A minibinder for an Actinomycetes PilT domain protein

The starting design is a helical minibinder of 80 residues, modelled with its fourth helix lying against the target, a PilT domain protein from Actinomycetes. Every structure and every effect on binding described here is predicted by computation, not measured.

Target sequence: MSGYVLDDLALSAGLAGTGSEHHRRELSRLLRGAIDGGPALDVPALCLAEATAARPAIAGHLADIIAVAPAGAIDICGLTRTGYLGTLRSHNPHLDWPASHAAMLALATGLPVLTVDSDRYGGVPVNVLSL

Starting design: DEFIKRVIKENPDLKDFLKEIVEEGEKMTEDEIIEEIREFAFENTAGNPDKLKAVVYIKQIGFANPKEEFLKILKDLLKN

The predicted pose of the binder on its target:
């Protein structure tokens, strides 16, 4: 299975101007890749909300990409298992809510978290990749 | 890019819209340009999946590049 959990820091770096030219280029490659049948992208809803607060146009843009991508290529993952989410954060108090959501999805799916801060998920047994 | 160029060639309204963005873009903010592109997609791509896809790709190029570089890329796409 191939794919990534795309956290809010990766979204902001690629789409909200908080990152370098490298970050913008790499996220663009992944988004275009998902449209063309490449690796799937799971976007935690709390991460999308955080990135959209930084640049409101992001939410509509992801919706438009989803509309033209193959089914399942990009999934905005809603909040389920909220008790587990809270327990995860209680045991890992350095995680904010967007990071807790990404970590929970990575644990559930086995997919790596794609981020710009590889140290963010320290103490959680998830694979982390730099954007 | 060959895909985007072909769609522009096949759809004169998209070509004209992008020419206007190139001509007016210096006076617009990045988010104003992005919103115009989204409005174009909503209003002018019904029933044409390739047209919608090309416009979404163009919008992503706008997110990935500073405004000045985005406008240069649009000029290059229009050179066919």
């Amino acid at each position: 299975m191939s794919g990534y959990v795309l956290d809010d820091l990766a979204l902001s770096a690629g789409l909200a101007g908080t990152g370098s030219e490298h970050h913008r280029r790499e996220l663009s490659r992944l988004l275009r890749g998902a449209i063309d049948g490449g690796p799937a992208l799971d976007v935690p809803a709390l991460c999308l909300a955080e990135a959209t607060a930084a640049r409101p146009a992001i939410a509509g843009h992801l919706a438009d990409i989803i509309a033209v991508a193959p089914a399942g290529a990009i999934d905005i993952c809603g909040l389920t298992r909220t008790g587990y989410l809270g327990t995860l954060r209680s045991h890992n108090p350095h995680l904010d809510w967007p990071a807790s959501h990404a970590a929970m999805l990575a644990l559930a799916t086995g997919l790596p978290v794609l981020t710009v801060d590889s140290d963010r998920y320290g103490g959680v047994p998830v694979n982390v990749l730099s954007l | 890019d060959e895909f985007i160029k072909r769609v522009i060639k096949e759809n004169p309204d998209l070509k004209d819209f992008l020419k206007e963005i190139v001509e007016e873009g210096e006076k617009m903010t990045e988010d104003e340009i992005i919103e115009e592109i989204r409005e174009f997609a909503f209003e002018n791509t019904a029933g044409n999946p390739d047209k919608l896809k090309a416009v979404v790709y163009i919008k992503q190029i706008g997110f990935a590049n500073p405004k000045e570089e985005f406008l240069k890329i649009l000029k290059d796409l229009l050179k066919n």

Along the binder's fourth helix, L52, K53 and V56 meet target V68, and V56 also reaches target D64 and I65. Binder K53 and Y57 make polar contacts with target D36, while K59 and Q60 hydrogen-bond to target H61. Binder F63 sits among target L15, R55, A57 and H61, and the backbone of binder A64 bonds to target R24. From the third helix, binder D31 and R38 form salt bridges with target R55 and D64, respectively.

Each candidate is made from, and compared with, the best design up to that point, called the template. All edits are in the binder.

1. K59H lowers predicted affinity. The template's lysine lies against target H61, hydrogen-bonds to it and forms a salt bridge with target D64. Histidine, shorter and mostly uncharged, only grazes H61. Binder Q60 and F63 pick up contacts, but the salt bridge from binder D31 to target R55 is lost. The position appears to need lysine's reach and charge.

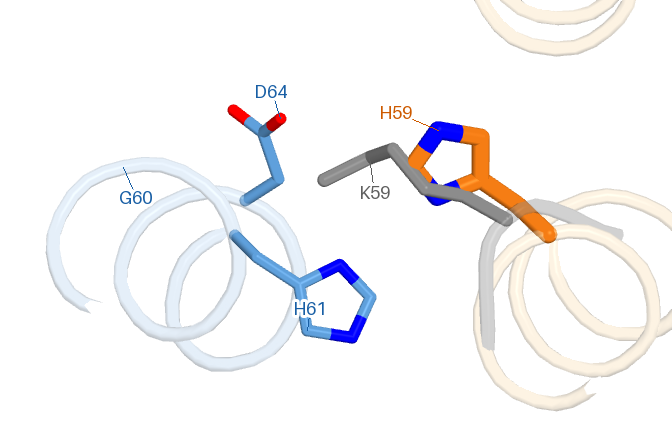
K59H beside target G60, H61 and D64, with the old side chain in gray, the new one in orange and target residues in blue. Only one of the repeated predictions is pictured each time, with dashes for its possible hydrogen bonds; a bond that most other predictions lack is treated as absent in the text.

2. With F63T, computed binding goes down sharply. Phenylalanine fills the space among target L15, R55, A57 and H61, whereas the threonine candidate cannot be placed reliably on the target. A small polar side chain probably leaves too much of that space empty, although there are no dependable new contacts to inspect.

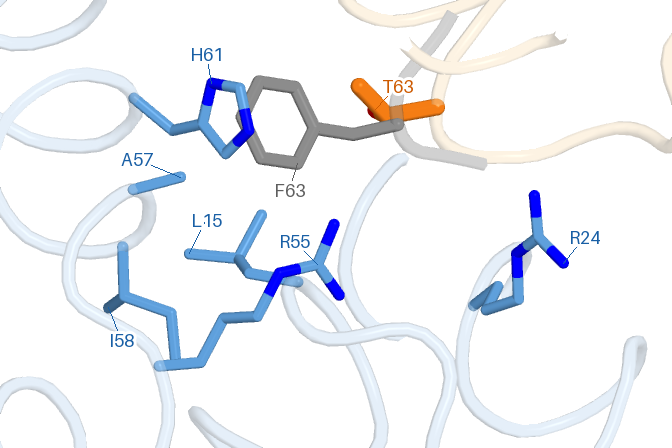
F63T among target L15, R55, A57 and H61.

3. R38M comes out far behind in the prediction. Arginine rests against target G60 and D64 and pairs with the D64 carboxylate. Methionine gives up these contacts and lies against target A57 instead. A nonpolar side chain may be a poor neighbor for the acidic D64.

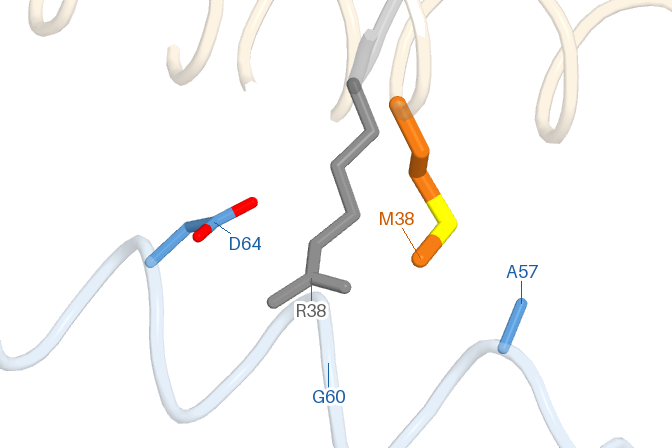
R38M near target A57, G60 and D64.

4. For V56P+K59A+F63I, predicted affinity falls steeply. No trustworthy binding arrangement emerges. Proline can disrupt the helix where valine meets target D64, I65 and V68; alanine cannot make lysine's polar bonds; and isoleucine lacks phenylalanine's flat ring. Any of these could be responsible, and the candidate does not separate them.

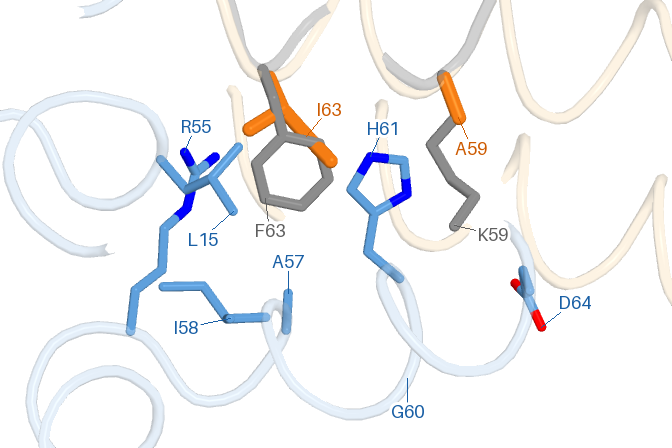
F63I and K59A laid onto the template's pose, near target L15, R55, H61 and D64.

5. Predicted affinity also decreases greatly with R38V+Y57F+A64L. Again the binder's placement is uncertain. Valine cannot form arginine's salt bridge with target D64, phenylalanine lacks the hydroxyl that bonds to target D36, and leucine adds bulk where the binder's backbone meets target R24. The loss belongs to the combination.

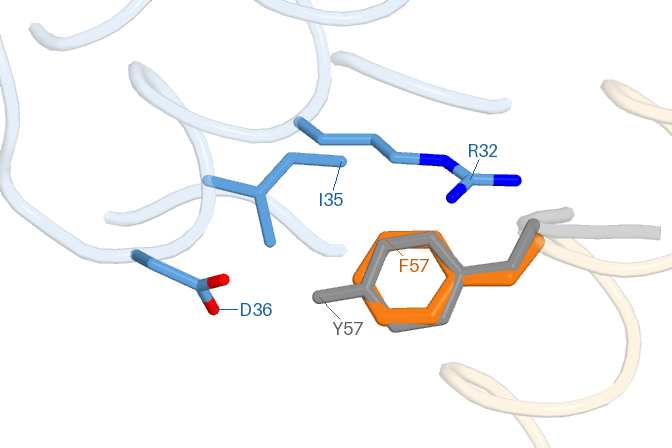
Y57F beside target R32, I35 and D36.

6. R38Q leaves computed binding about the same, and the template stays. Glutamine keeps the contact with target G60 but not the salt bridge with D64, and binder K59 loses its hydrogen bond to target H61. Here the charge at position 38 seems dispensable. Set beside candidate 3, this suggests that a polar amide suits the spot better than methionine does.

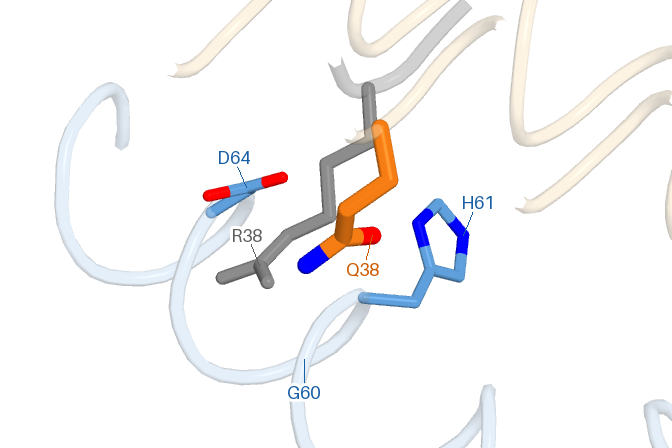
R38Q near target G60, H61 and D64.

7. I4V+F63L brings a large fall in predicted affinity. Binder I4 only brushes target R32, and valine has no lasting contact. Leucine at 63 keeps target H61 and makes a backbone hydrogen bond to target R24, but no longer lies against L15, R55 or A57. Binder Q60 loses its hydrogen bonds and binder D31 its salt bridge. F63L is the likelier cause, though it is not tested alone here.

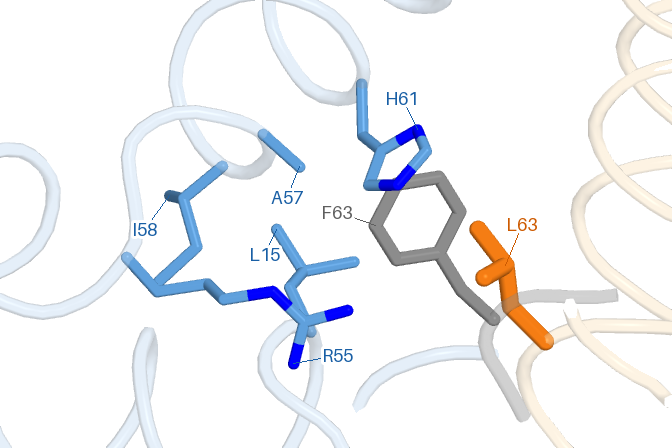
F63L among target L15, R55, A57 and H61.

8. The pair V56L+Q60M comes out behind in the prediction. Leucine retains target V68 but loses valine's contacts with D64 and I65. Methionine spreads across target L31, R32, H61 and I65, at the price of glutamine's hydrogen bonds to S28 and H61. Other contacts shift, and the salt bridge from binder D31 disappears. The added nonpolar contact apparently fails to make up for these losses, but neither edit can be blamed alone.

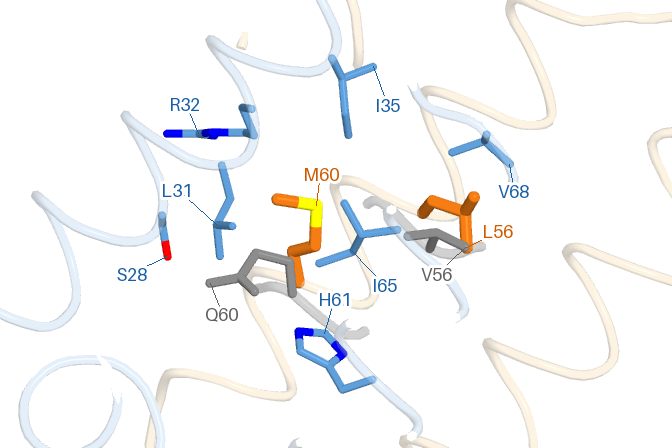
Q60M and V56L facing target S28, L31, R32, H61, I65 and V68.

9. With Y57I, predicted affinity rises, and this candidate becomes the template. Tyrosine lies against target R32 and I35 and hydrogen-bonds to D36; isoleucine touches R32 and I35 only lightly. The contacts do not explain the gain. A smaller side chain may let the helix settle more comfortably, and the tyrosine's hydrogen bond appears unnecessary.

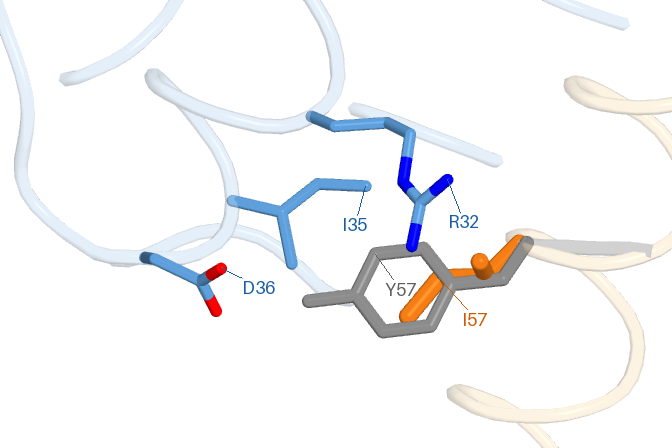
Y57I beside target R32, I35 and D36.

10. Computed binding goes up with E35A+L78I, and both edits are carried forward. Neither position, in the binder's third and fifth helices respectively, is in consistent contact with the target before or after. Alanine favors helices and here removes a negative charge, so an indirect effect is possible, but the interface offers no explanation and neither edit is isolated.

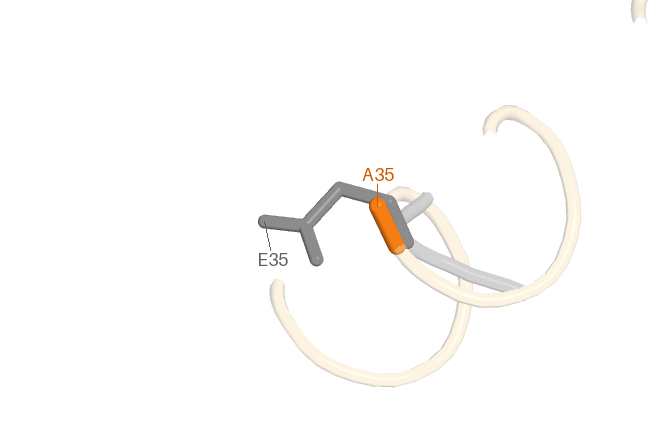
E35A, with no target residue close enough to be drawn.

11. F63L on its own sharply decreases predicted affinity. Leucine still meets target R55 and H61, and its backbone bonds to R55, but it loses L15 and A57. Binder Q60 also loses its hydrogen bond to target S28. This supports the reading of candidate 7: being hydrophobic is not enough, and the ring's size and shape probably matter.

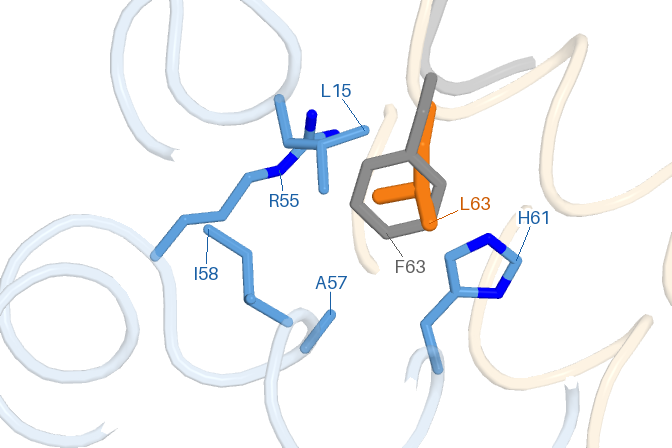
F63L alone, surrounded by target L15, R55, A57, I58 and H61.

12. A41L makes no clear difference to predicted affinity and is not kept at this stage. Alanine, in the binder's third helix, stays clear of the target, while leucine just reaches target D64. There seems to be room for the larger side chain, but so faint a contact adds little.

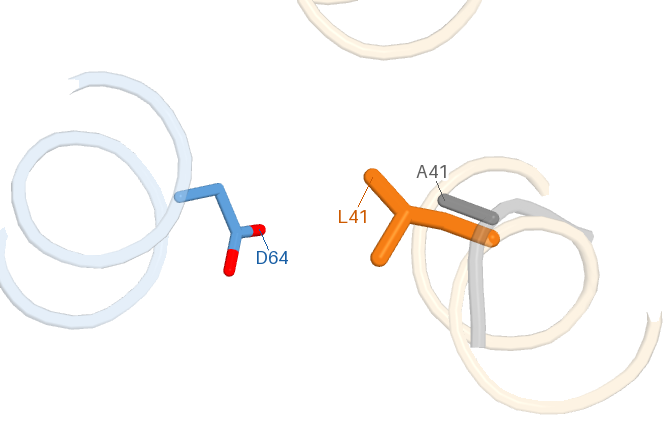
A41L near target D64.

13. A41L+L52Q+K79S comes out ahead in the prediction and becomes the template. Binder L41 now rests more fully against target D64. Glutamine at 52 only skims target V68, which leucine contacted more closely, and binder K53 also loses V68. Loop position 79 stays off the target. Since A41L alone is neutral, the gain seems to require at least one of the other edits, perhaps through a small shift in how the helices sit.

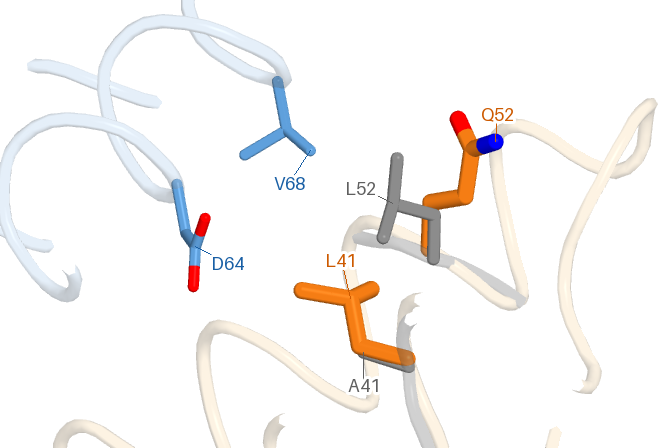
L52Q and A41L near target V68 and D64.

14. Under K59L, computed binding goes down. Leucine makes only glancing contact with target H61 and D64, replacing lysine's hydrogen bond and salt bridge. As with histidine in candidate 1, the likely problem is the loss of a long, positively charged side chain that can serve both target residues at once.

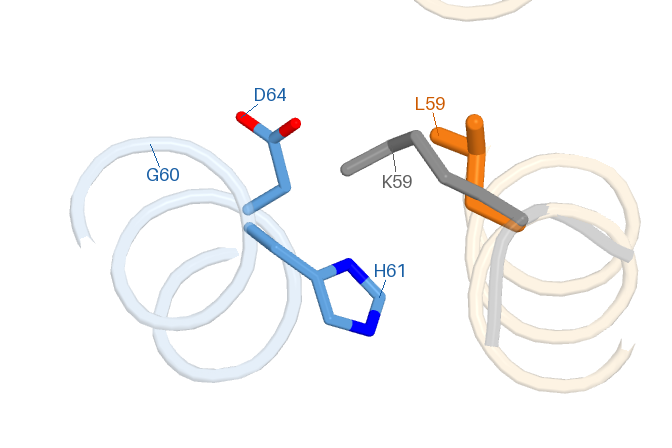
K59L beside target G60, H61 and D64.

15. R38Q, tried on the current template, lowers predicted affinity. Arginine here hydrogen-bonds to the backbone of target G60, besides lying against G60 and D64 and pairing with the latter. Glutamine keeps only a faint contact with D64. The same edit is neutral in candidate 6, where arginine lacks that backbone bond and glutamine still reaches G60, so its cost seems to depend on the surrounding design.

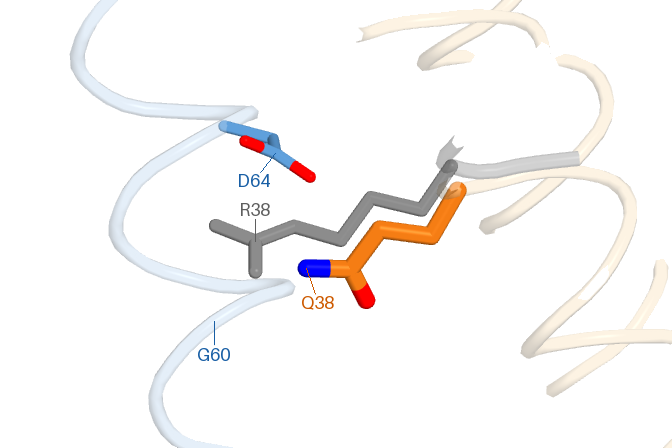
R38Q on the later template, near target G60 and D64.

16. Predicted affinity holds roughly steady with I61V+P66D, and neither edit is kept. Valine loses isoleucine's slight contact with target R32. Aspartate at loop position 66 only brushes target R24, as proline does, and forms no salt bridge despite the opposite charges. Binder D1 loses its salt bridge with target R32 at no evident net cost. These contacts appear peripheral.

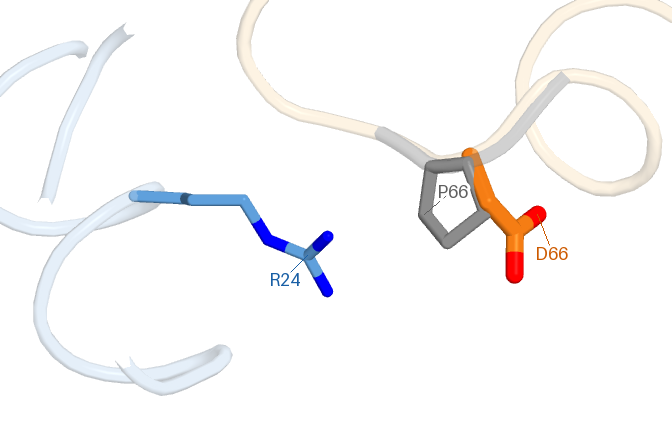
P66D near target R24.

17. K59R+F63L+A64F falls far behind in the prediction. Arginine preserves the hydrogen bond to target H61 and the salt bridge with D64. Phenylalanine at 64 reaches target G14, L15, R24, L27, S28 and L31, but leucine at 63 again loses L15 and A57, and binder D31 loses its salt bridge. F63L is costly enough alone to be the likely cause. The new ring does not rescue it, and the separate merits of K59R and A64F remain unknown.

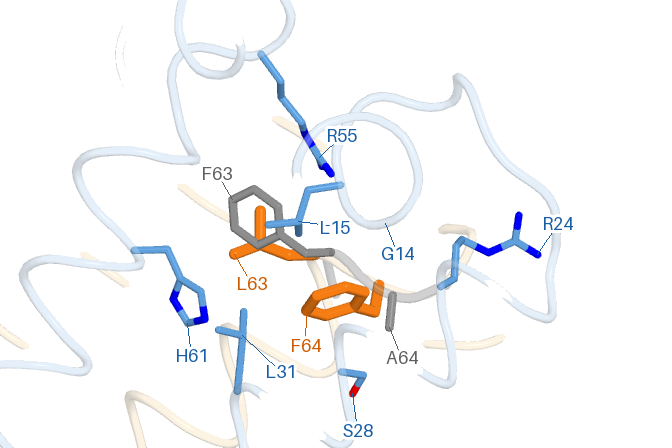
F63L and A64F facing target G14, L15, R24, S28, L31, R55 and H61.

18. Q60N leaves computed binding essentially unchanged, so the template stands. The shorter amide keeps the hydrogen bonds to target S28 and H61 and adds one to the S28 backbone. Nearby, binder E30 pairs with target R24, and the backbone bond to R24 passes from binder A64 to F63. Either amide seems able to satisfy this polar spot.

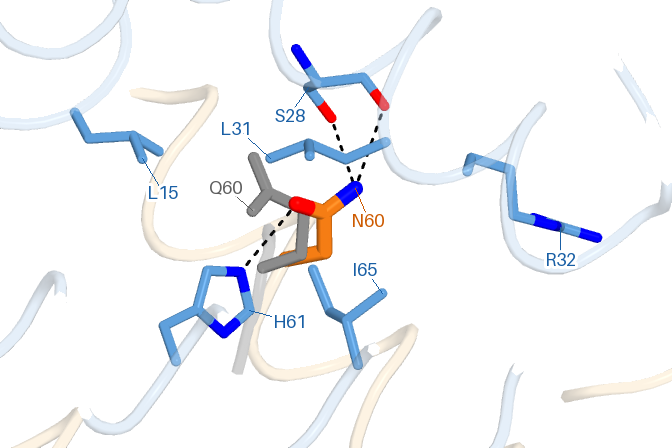
Q60N near target S28, L31, R32 and H61.

The best design overall is candidate 13, which carries E35A+A41L+L52Q+Y57I+L78I+K79S relative to the start. Its predicted affinity is far higher than the starting design's, and its interface is modelled with confidence.

Final design: DEFIKRVIKENPDLKDFLKEIVEEGEKMTEDEIIAEIREFLFENTAGNPDKQKAVVIIKQIGFANPKEEFLKILKDLISN

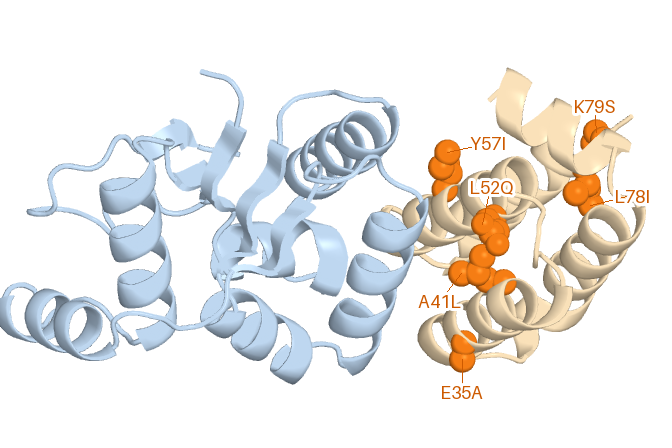
The whole final complex, with the target in pale blue, the binder in pale orange and the side chains that differ from the start as orange spheres.

For this target, the predictions favor a helix that combines a well-fitted aromatic ring with specific polar contacts. Binder position 63 wants phenylalanine, set among target L15, R55, A57 and H61. Position 59 wants a long, positively charged side chain such as lysine, linking target H61 and D64. Arginine is the safest choice at 38, against target G60 and D64, and either glutamine or asparagine at 60 serves target S28 and H61. Valine at 56 covers target D64, I65 and V68, although its replacements are tested only in combinations.

Around this core, the predictions prefer isoleucine to tyrosine at binder position 57 and accommodate leucine at 41. The final model also has salt bridges from binder E30 and D31 to target R55 and from binder K53 to target D36, none tested by a direct edit. The clearest things to avoid are threonine or leucine at 63, histidine or leucine at 59, and methionine at 38. Extra nonpolar contact is no guarantee of higher predicted affinity, particularly when it comes with the loss of the ring at 63 or the hydrogen bonds at 60.